# Fitting a nanobody to ribosomal protein L7AE

A glutamate in the C-terminal loop stands out from the largely hydrophobic site considered here, on the large-subunit ribosomal protein L7AE from Oenococcus. Every structure and binding effect below was computed, and none was measured.

Target sequence: MAKRAGFLVSGQTVVERAIRKQKISMVIIANDASENTKKDFEDLIRERITIVNQFSSTEISQAIGQTRKILGISDPGITKQIKELLKEVTL

Starting nanobody: QVQLQESGGGLVQPGGSLRLSCAASGFTGLPLRSSWVRQAPGEGREWVSVINILTDKTYYVDSVKGRFTIARDNVKNTLYLLMDSLKSDDTAVYYCAKQALGLSGEIKYYWGQGTQVTVSS

Here is the predicted structure of the unmutated complex.
Amino acid sequence: MAKRAGFLVSGQTVVERAIRKQKISMVIIANDASENTKKDFEDLIRERITIVNQFSSTEISQAIGQTRKILGISDPGITKQIKELLKEVTL
Amino acid sequence: QVQLQESGGGLVQPGGSLRLSCAASGFTGLPLRSSWVRQAPGEGREWVSVINILTDKTYYVDSVKGRFTIARDNVKNTLYLLMDSLKSDDTAVYYCAKQALGLSGEIKYYWGQGTQVTVSS
């Protein structure tokens, strides 16, 4: 069992609070979240946090076992790994 | 425990078509890559197709380009391989494989049980 407790937070209020505390390096927003929700996070984030929206709310909810549309990643190492996958030109 | 189960295989004549599906049970984590791998009798495993979930970019081994299509349904979280213009050389067991970011921050790899595809007249 991996030991990186707290690398992932979920839910809009929890993630917003963590962003305000500068604890978040990446936000995953469901691609079927409302436009108001997407706008609220874009306004809050101010360009320093990577936004990923390739996942549906169904995929996010299944991944974490709860109904959720928003995830925050607080671990810079995990953020770097995901960013490396985002920049792959060829598989 | 995580299980991937392929379906949709079977016996088909050359030139025919099949659609393989990959369903997951007990799966947790965010999918990063998904793949189809095949193994003919007495041969090693061959990567047939890969999709990068983050970018939707796809890869196909040259022998299947233009005939096979990898697809996913992000609502059902299901992986497909659409196989057209099947040839006897496509006869193999087909496995789905998934790479995912686990909830504890580790990258995990999962393999299915396989489904037999047989192309013969």

Numbering runs sequentially along each chain, with no antibody scheme applied. In the starting model, that glutamate, target Glu88, met binder Arg33 and Asn52. The binder's CDR1 and CDR2 loops covered target Phe55 and Leu85, while CDR3 reached target Ile64 and Ile82.

## 1. R33F

This swap replaced binder Arg33 in CDR1, which formed a salt bridge with target Glu88. For the R33F variant, predicted affinity declined sharply. No reliable bound structure emerged, but a phenyl ring cannot pair with a carboxylate, so losing the salt bridge was the likely cause.

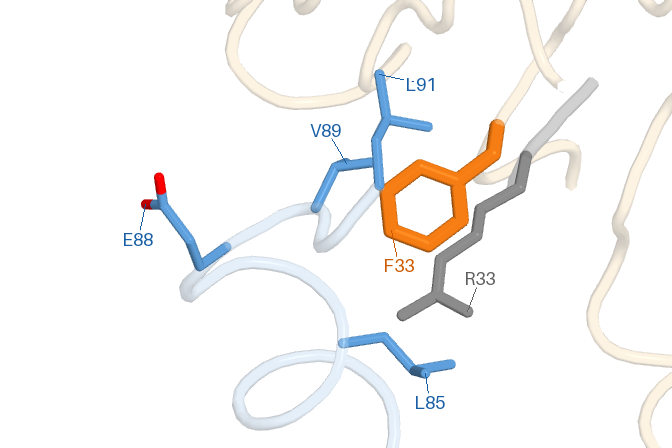
R33F near target Leu85, Glu88, Val89 and Leu91, with the old side chain gray, the new one orange and target residues blue. Here and below, any dashes link polar atoms that lie close in one sampled model; the description keeps to bonds found in a majority of the models.

## 2. L32Y, S104M, E106W

Binder Leu32 rested against target Leu85. In CDR3, Ser104 grazed target Arg4 and Phe7, and Glu106 had no lasting partner. Applied together, the swaps were predicted to be detrimental to binding. The complex could not be modelled with confidence, though three larger side chains may have crowded the fit.

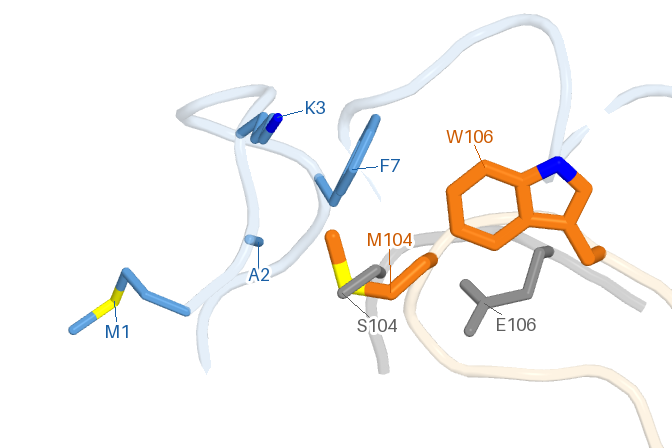
S104M and E106W with target Met1, Ala2, Lys3 and Phe7.

## 3. V50M, N52L, G105Y

Binder Val50 and Asn52 both touched target Leu91, and Asn52 also hydrogen-bonded to target Glu88 and the Leu85 backbone. Binder Gly105 skimmed target Phe7 and Ile78. Relative to the working design, still the starting sequence, computed affinity was greatly lowered. The new contacts were uncertain. Leucine's side chain cannot make asparagine's hydrogen bonds, which made N52L a suspect, but the added bulk at 50 or 105 could also have hurt.

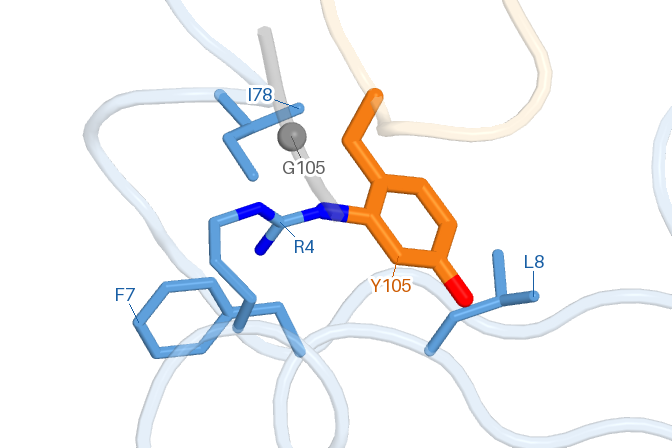
G105Y with target Arg4, Phe7, Leu8 and Ile78.

## 4. L101D

Binder Leu101 in CDR3 lay against Ile82 on a target helix. In the L101D variant, modelled binding was far weaker than in the working design. There was no trustworthy structure to inspect. Aspartate is costly to strip of water, and an isoleucine neighbor probably offered nothing in return.

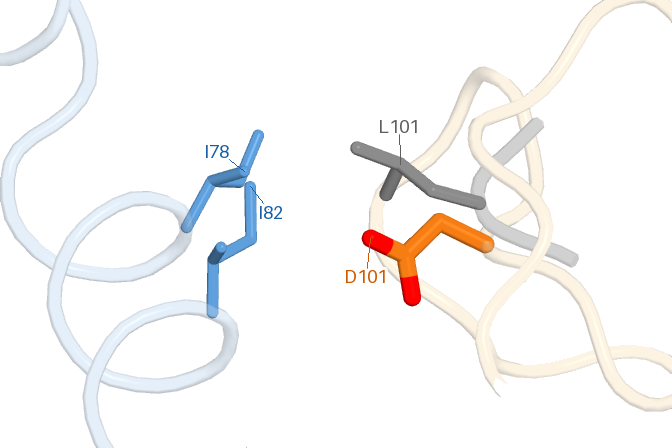
L101D laid onto the earlier design's pose, beside target Ile78 and Ile82.

## 5. L30H, L54Y

Both binder leucines contacted target Phe55, with Leu30 also reaching Ala63 and Leu54 reaching Leu85 and Leu86. Introduced together, the swaps severely compromised predicted affinity. The binder's placement was left unresolved. Rigid, partly polar rings may have fitted this greasy patch poorly, though neither swap was tested alone.

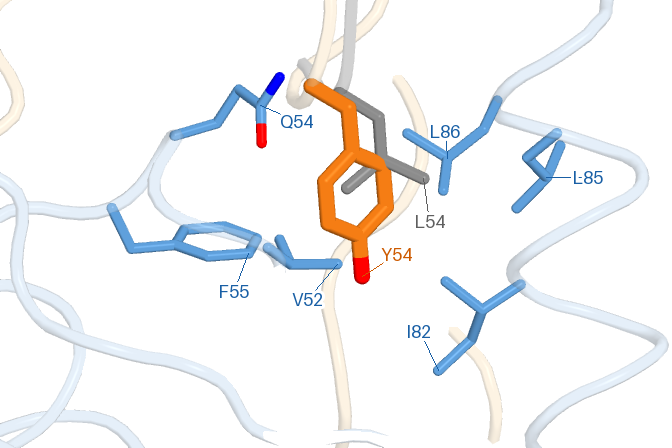
L54Y laid onto the earlier design's pose, near target Phe55, Ile82, Leu85 and Leu86.

## 6. I53V, D56N

In the binder's CDR2, Ile53 leaned on target Phe55, while Asp56 made no persistent contact. With these swaps, the binder was expected to hold the target more tightly, and this became the working design.

Val53 kept the Phe55 contact, and Asn56 still had no partner. Binder Phe27 now met target Gly65, while binder Gly29 lost a backbone hydrogen bond to target Ala63. These contacts did not clearly explain the gain. A smaller side chain or one less negative charge may have let the loop settle better.

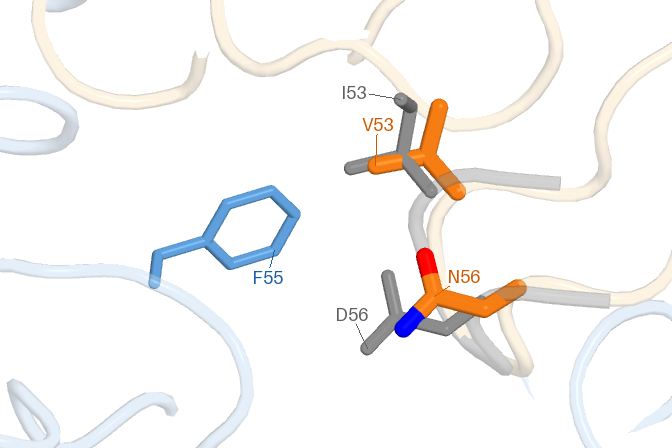
I53V and D56N with target Phe55.

## 7. V53L, L101N, G102A

Binder Val53 touched target Phe55. Binder Leu101 now only brushed target Leu8 and a cluster of isoleucines, and Gly102 grazed the same leucine. For this variant, computed affinity declined.

The binder shifted. Asn101 hydrogen-bonded to target Gln81 and CDR1 gained backbone hydrogen bonds, but Leu53 had no steady contact and Leu30 lost its packing against target Phe55 and Ala63. The new polar bonds apparently failed to repay the lost hydrophobic contact.

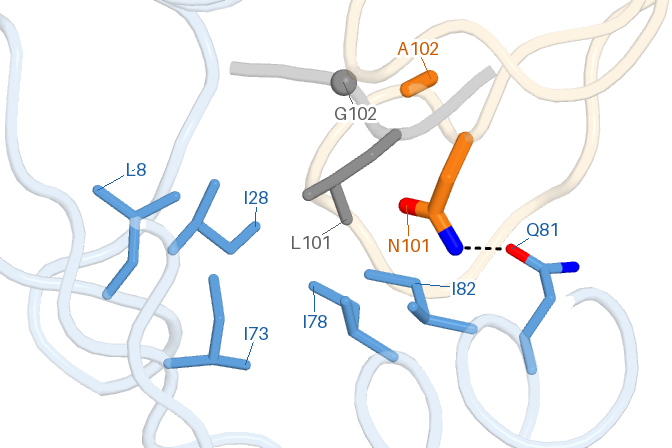
L101N and G102A near target Leu8, Ile78, Gln81 and Ile82.

## 8. Y59K, Q99R

Binder Tyr59 in CDR2 lightly touched target Thr90 and Leu91, and Gln99 in CDR3 just reached target Leu85. The pair of swaps was predicted to be very detrimental to binding.

Lys59 lay against Leu91 and Arg99 remained at the edge of Leu85, but binder Arg33 lost its salt bridge to target Glu88. The added positive charges may have disturbed that pairing, outweighing contacts gained elsewhere.

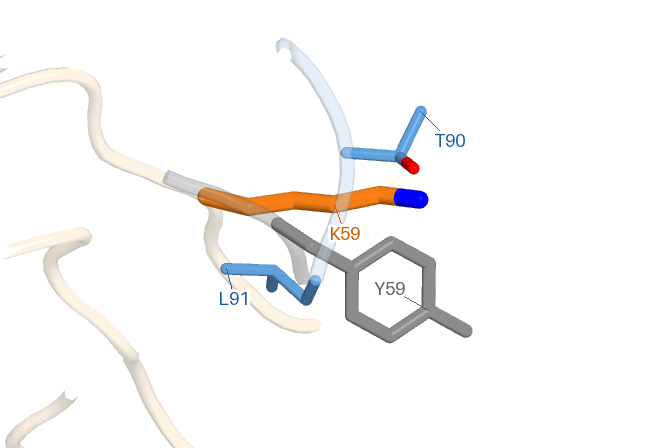
Y59K with target Thr90 and Leu91.

## 9. T55I, T58I, Q99Y

Binder Thr55 sat against target Leu86, while Thr58 and Gln99 made glancing contact with target Thr90 and Leu85, respectively. Relative to the working design, predicted affinity was lowered.

Ile55 kept Leu86, Tyr99 settled onto Leu85, and Ile58 had no stable partner. Binder Asn52 lost its hydrogen bond to target Glu88, and binder Phe27 left target Gly65, which may have cost more than the tyrosine added.

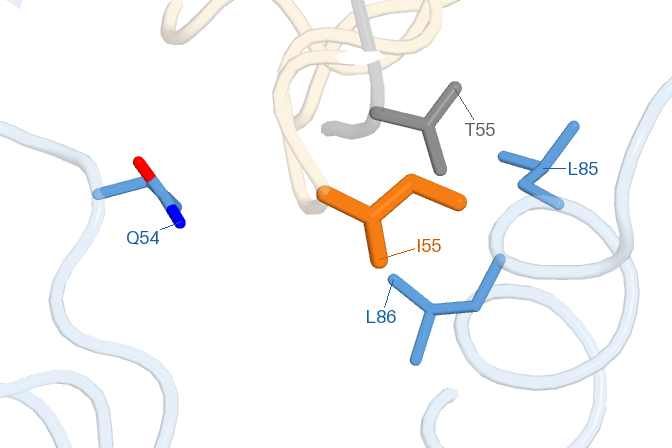
T55I with target Gln54, Leu85 and Leu86.

## 10. L103A, I107F

In the binder's CDR3, Leu103 contacted target Ile64, and Ile107 lay along target Ile78 and Gln81. In this variant, modelled binding was about as strong as in the working design, and neither swap was kept.

Ala103 still reached Ile64 and Phe107 extended to target Ile82, while binder Phe27 lost target Gly65. Either both swaps mattered little or their effects cancelled.

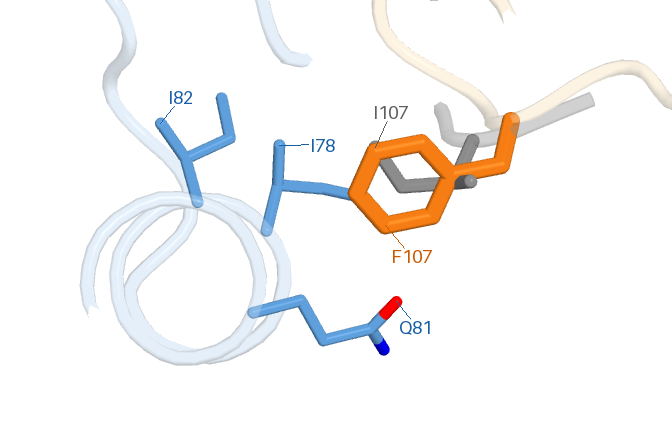
I107F with target Ile78, Gln81 and Ile82.

## 11. T58R, Y59I, I107F

Binder Thr58 and Tyr59 only skimmed the target's tail at Thr90, with Tyr59 also near Leu91. Binder Ile107 contacted target Ile78 and Gln81. Introduced together, the swaps improved predicted affinity, and all three entered the working design.

The binder repositioned, and Ile59 nestled along target Glu88 through Leu91, with binder Trp47 and Val50 closing on Leu91 as well. Phe107 again added target Ile82, while Arg58 had no steady partner. Binder Phe27 and Asn74 gave up contacts. A closer fit to the tail was a plausible cause of the gain, though no swap was isolated.

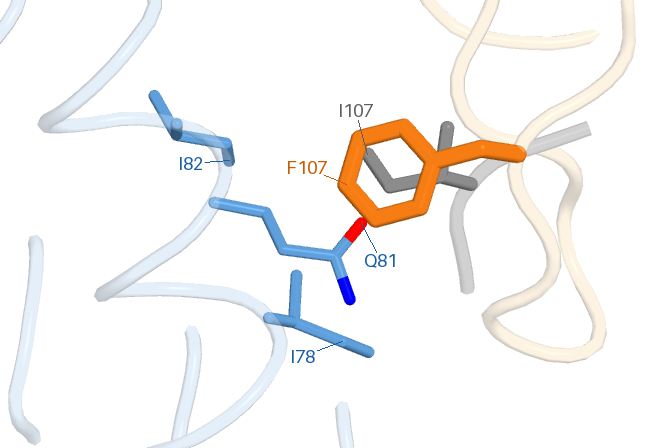
I107F beside target Ile78, Gln81 and Ile82.

## 12. N52I, Q99V

Binder Asn52 hydrogen-bonded to target Glu88 and the Leu85 backbone, and binder Gln99 grazed Leu85. With these swaps, the binder was expected to hold the target far less tightly.

Ile52 found target Leu86 and Val89, and Val99 stayed marginal. The asparagine's hydrogen bonds were gone, as was binder Arg33's salt bridge. Together with design 3, this suggested that hydrophobic contact could not replace polar bonding at position 52.

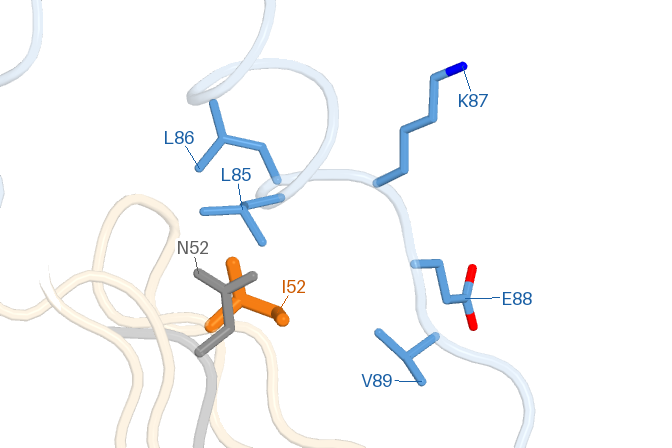
N52I with target Leu85 through Val89.

## 13. L30Q, P31V, Q99L

Binder Leu30 and Pro31 covered target Phe55, Leu30 also met target Ala63, and Gln99 brushed target Leu85. For this variant, computed affinity declined steeply.

Leu99 pressed against Leu85, but Gln30 made only faint contacts and Val31 none that lasted. The salt bridge from binder framework Arg72 to target Glu59 also disappeared. Loosening CDR1 from Phe55 probably contributed.

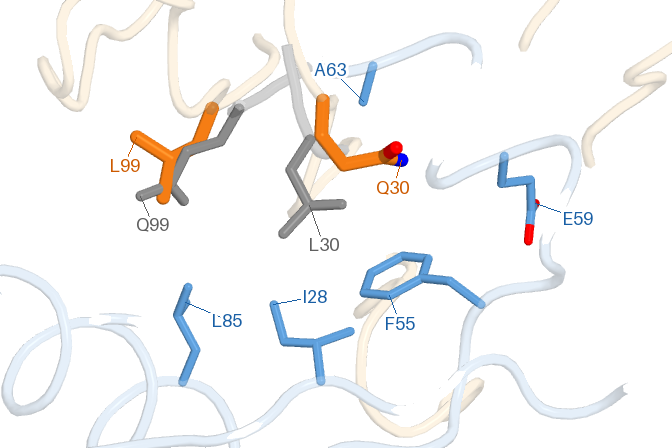
L30Q and Q99L near target Phe55, Glu59, Ala63 and Leu85.

## 14. L30F, K57Y

Binder Leu30 contacted target Phe55 and Ala63, while Lys57 in CDR2 just reached target Glu88 and Val89. Applied to this binder, the swaps were predicted to be highly detrimental.

Phe30 met target Ile28, Ala63, Ile64 and Leu71 but left Phe55, and Tyr57 rested on Val89. Meanwhile binder Asn52 lost its bond to Glu88, and binder Leu54 came away from target Ile82 and Leu85. The rings may have made their contacts by displacing more useful ones.

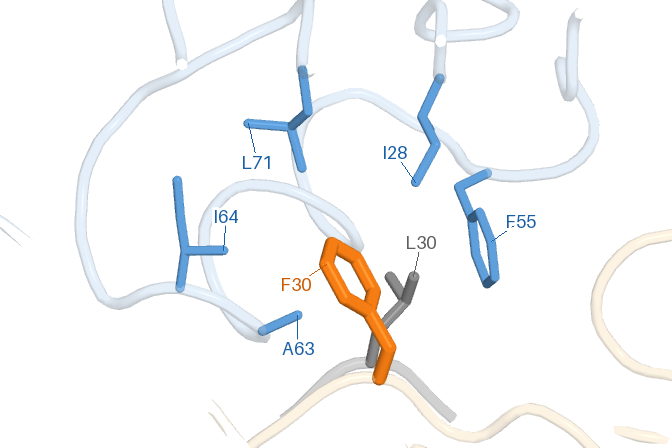
L30F with target Ile28, Phe55, Ala63, Ile64 and Leu71.

## 15. G29A, F107Y

Binder Gly29 grazed target Ala63, and binder Phe107 covered target Ile78, Gln81 and Ile82. Relative to the working design, modelled affinity was greatly lowered.

Ala29 stayed in light contact, whereas Tyr107 only skimmed target Gln81 and Leu85. Binder Leu30, Leu54 and Ile59 each lost some packing, although hydrogen bonds formed elsewhere. The hydroxyl may have pushed the ring off its patch, or CDR1 may have needed glycine's flexibility.

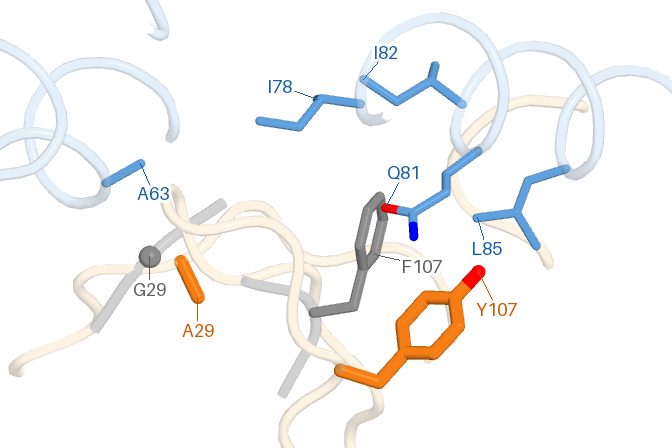
F107Y and G29A with target Ala63, Ile78, Gln81, Ile82 and Leu85.

## 16. G102S

Binder Gly102 in CDR3 lightly touched target Phe7. In the G102S variant, predicted binding was stronger than in the working design, and the swap was kept.

Ser102 touched Phe7 just as lightly, and binder Arg33 lost packing against target Glu88 while keeping the salt bridge. The contacts did not explain the gain. Serine may have steadied the loop.

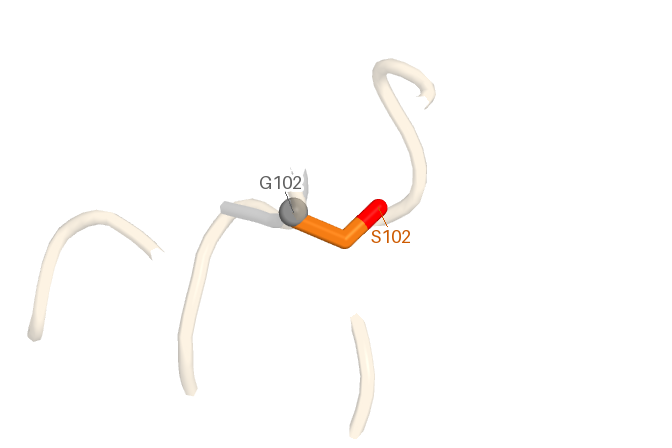
G102S, with no target residue close enough to be drawn.

## What this target wants from a binder

Design 16 was the best overall, with far better predicted binding than the start. It carried I53V, D56N, T58R, Y59I, G102S and I107F.

Final nanobody: QVQLQESGGGLVQPGGSLRLSCAASGFTGLPLRSSWVRQAPGEGREWVSVINVLTNKRIYVDSVKGRFTIARDNVKNTLYLLMDSLKSDDTAVYYCAKQALSLSGEFKYYWGQGTQVTVSS

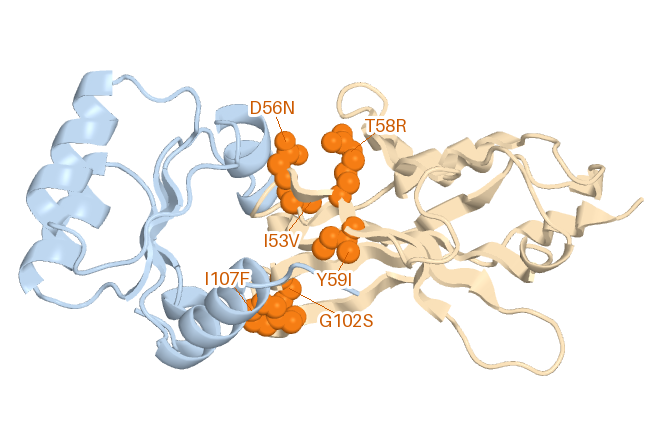
The final complex, with the target pale blue, the binder pale orange and side chains that differ from the start as orange spheres.

The predictions favored polar partners for target Glu88: binder Arg33 for the salt bridge, and Asn52 for hydrogen bonds to Glu88 and the Leu85 backbone. Designs that lost these bonds fared worse even when they gained packing.

Around that anchor, they favored closely fitting nonpolar side chains. Binder Leu30, Pro31, Val53 and Leu54 surrounded target Phe55, while Leu32, Leu54, Leu101 and Phe107 covered the target helix from Ile78 to Leu86. Binder Ile59, Trp47 and Val50 held the target's tail. At binder position 102, serine was preferred to glycine.

The clearest things to avoid in the binder were phenylalanine at 33 and aspartate at 101, each tested alone. The predictions also disfavored polar or aromatic replacements for Leu30, hydrophobic residues at 52, tyrosine at 54 or 107, and every tested replacement for Gln99, although those swaps always came with others and their individual costs remained uncertain.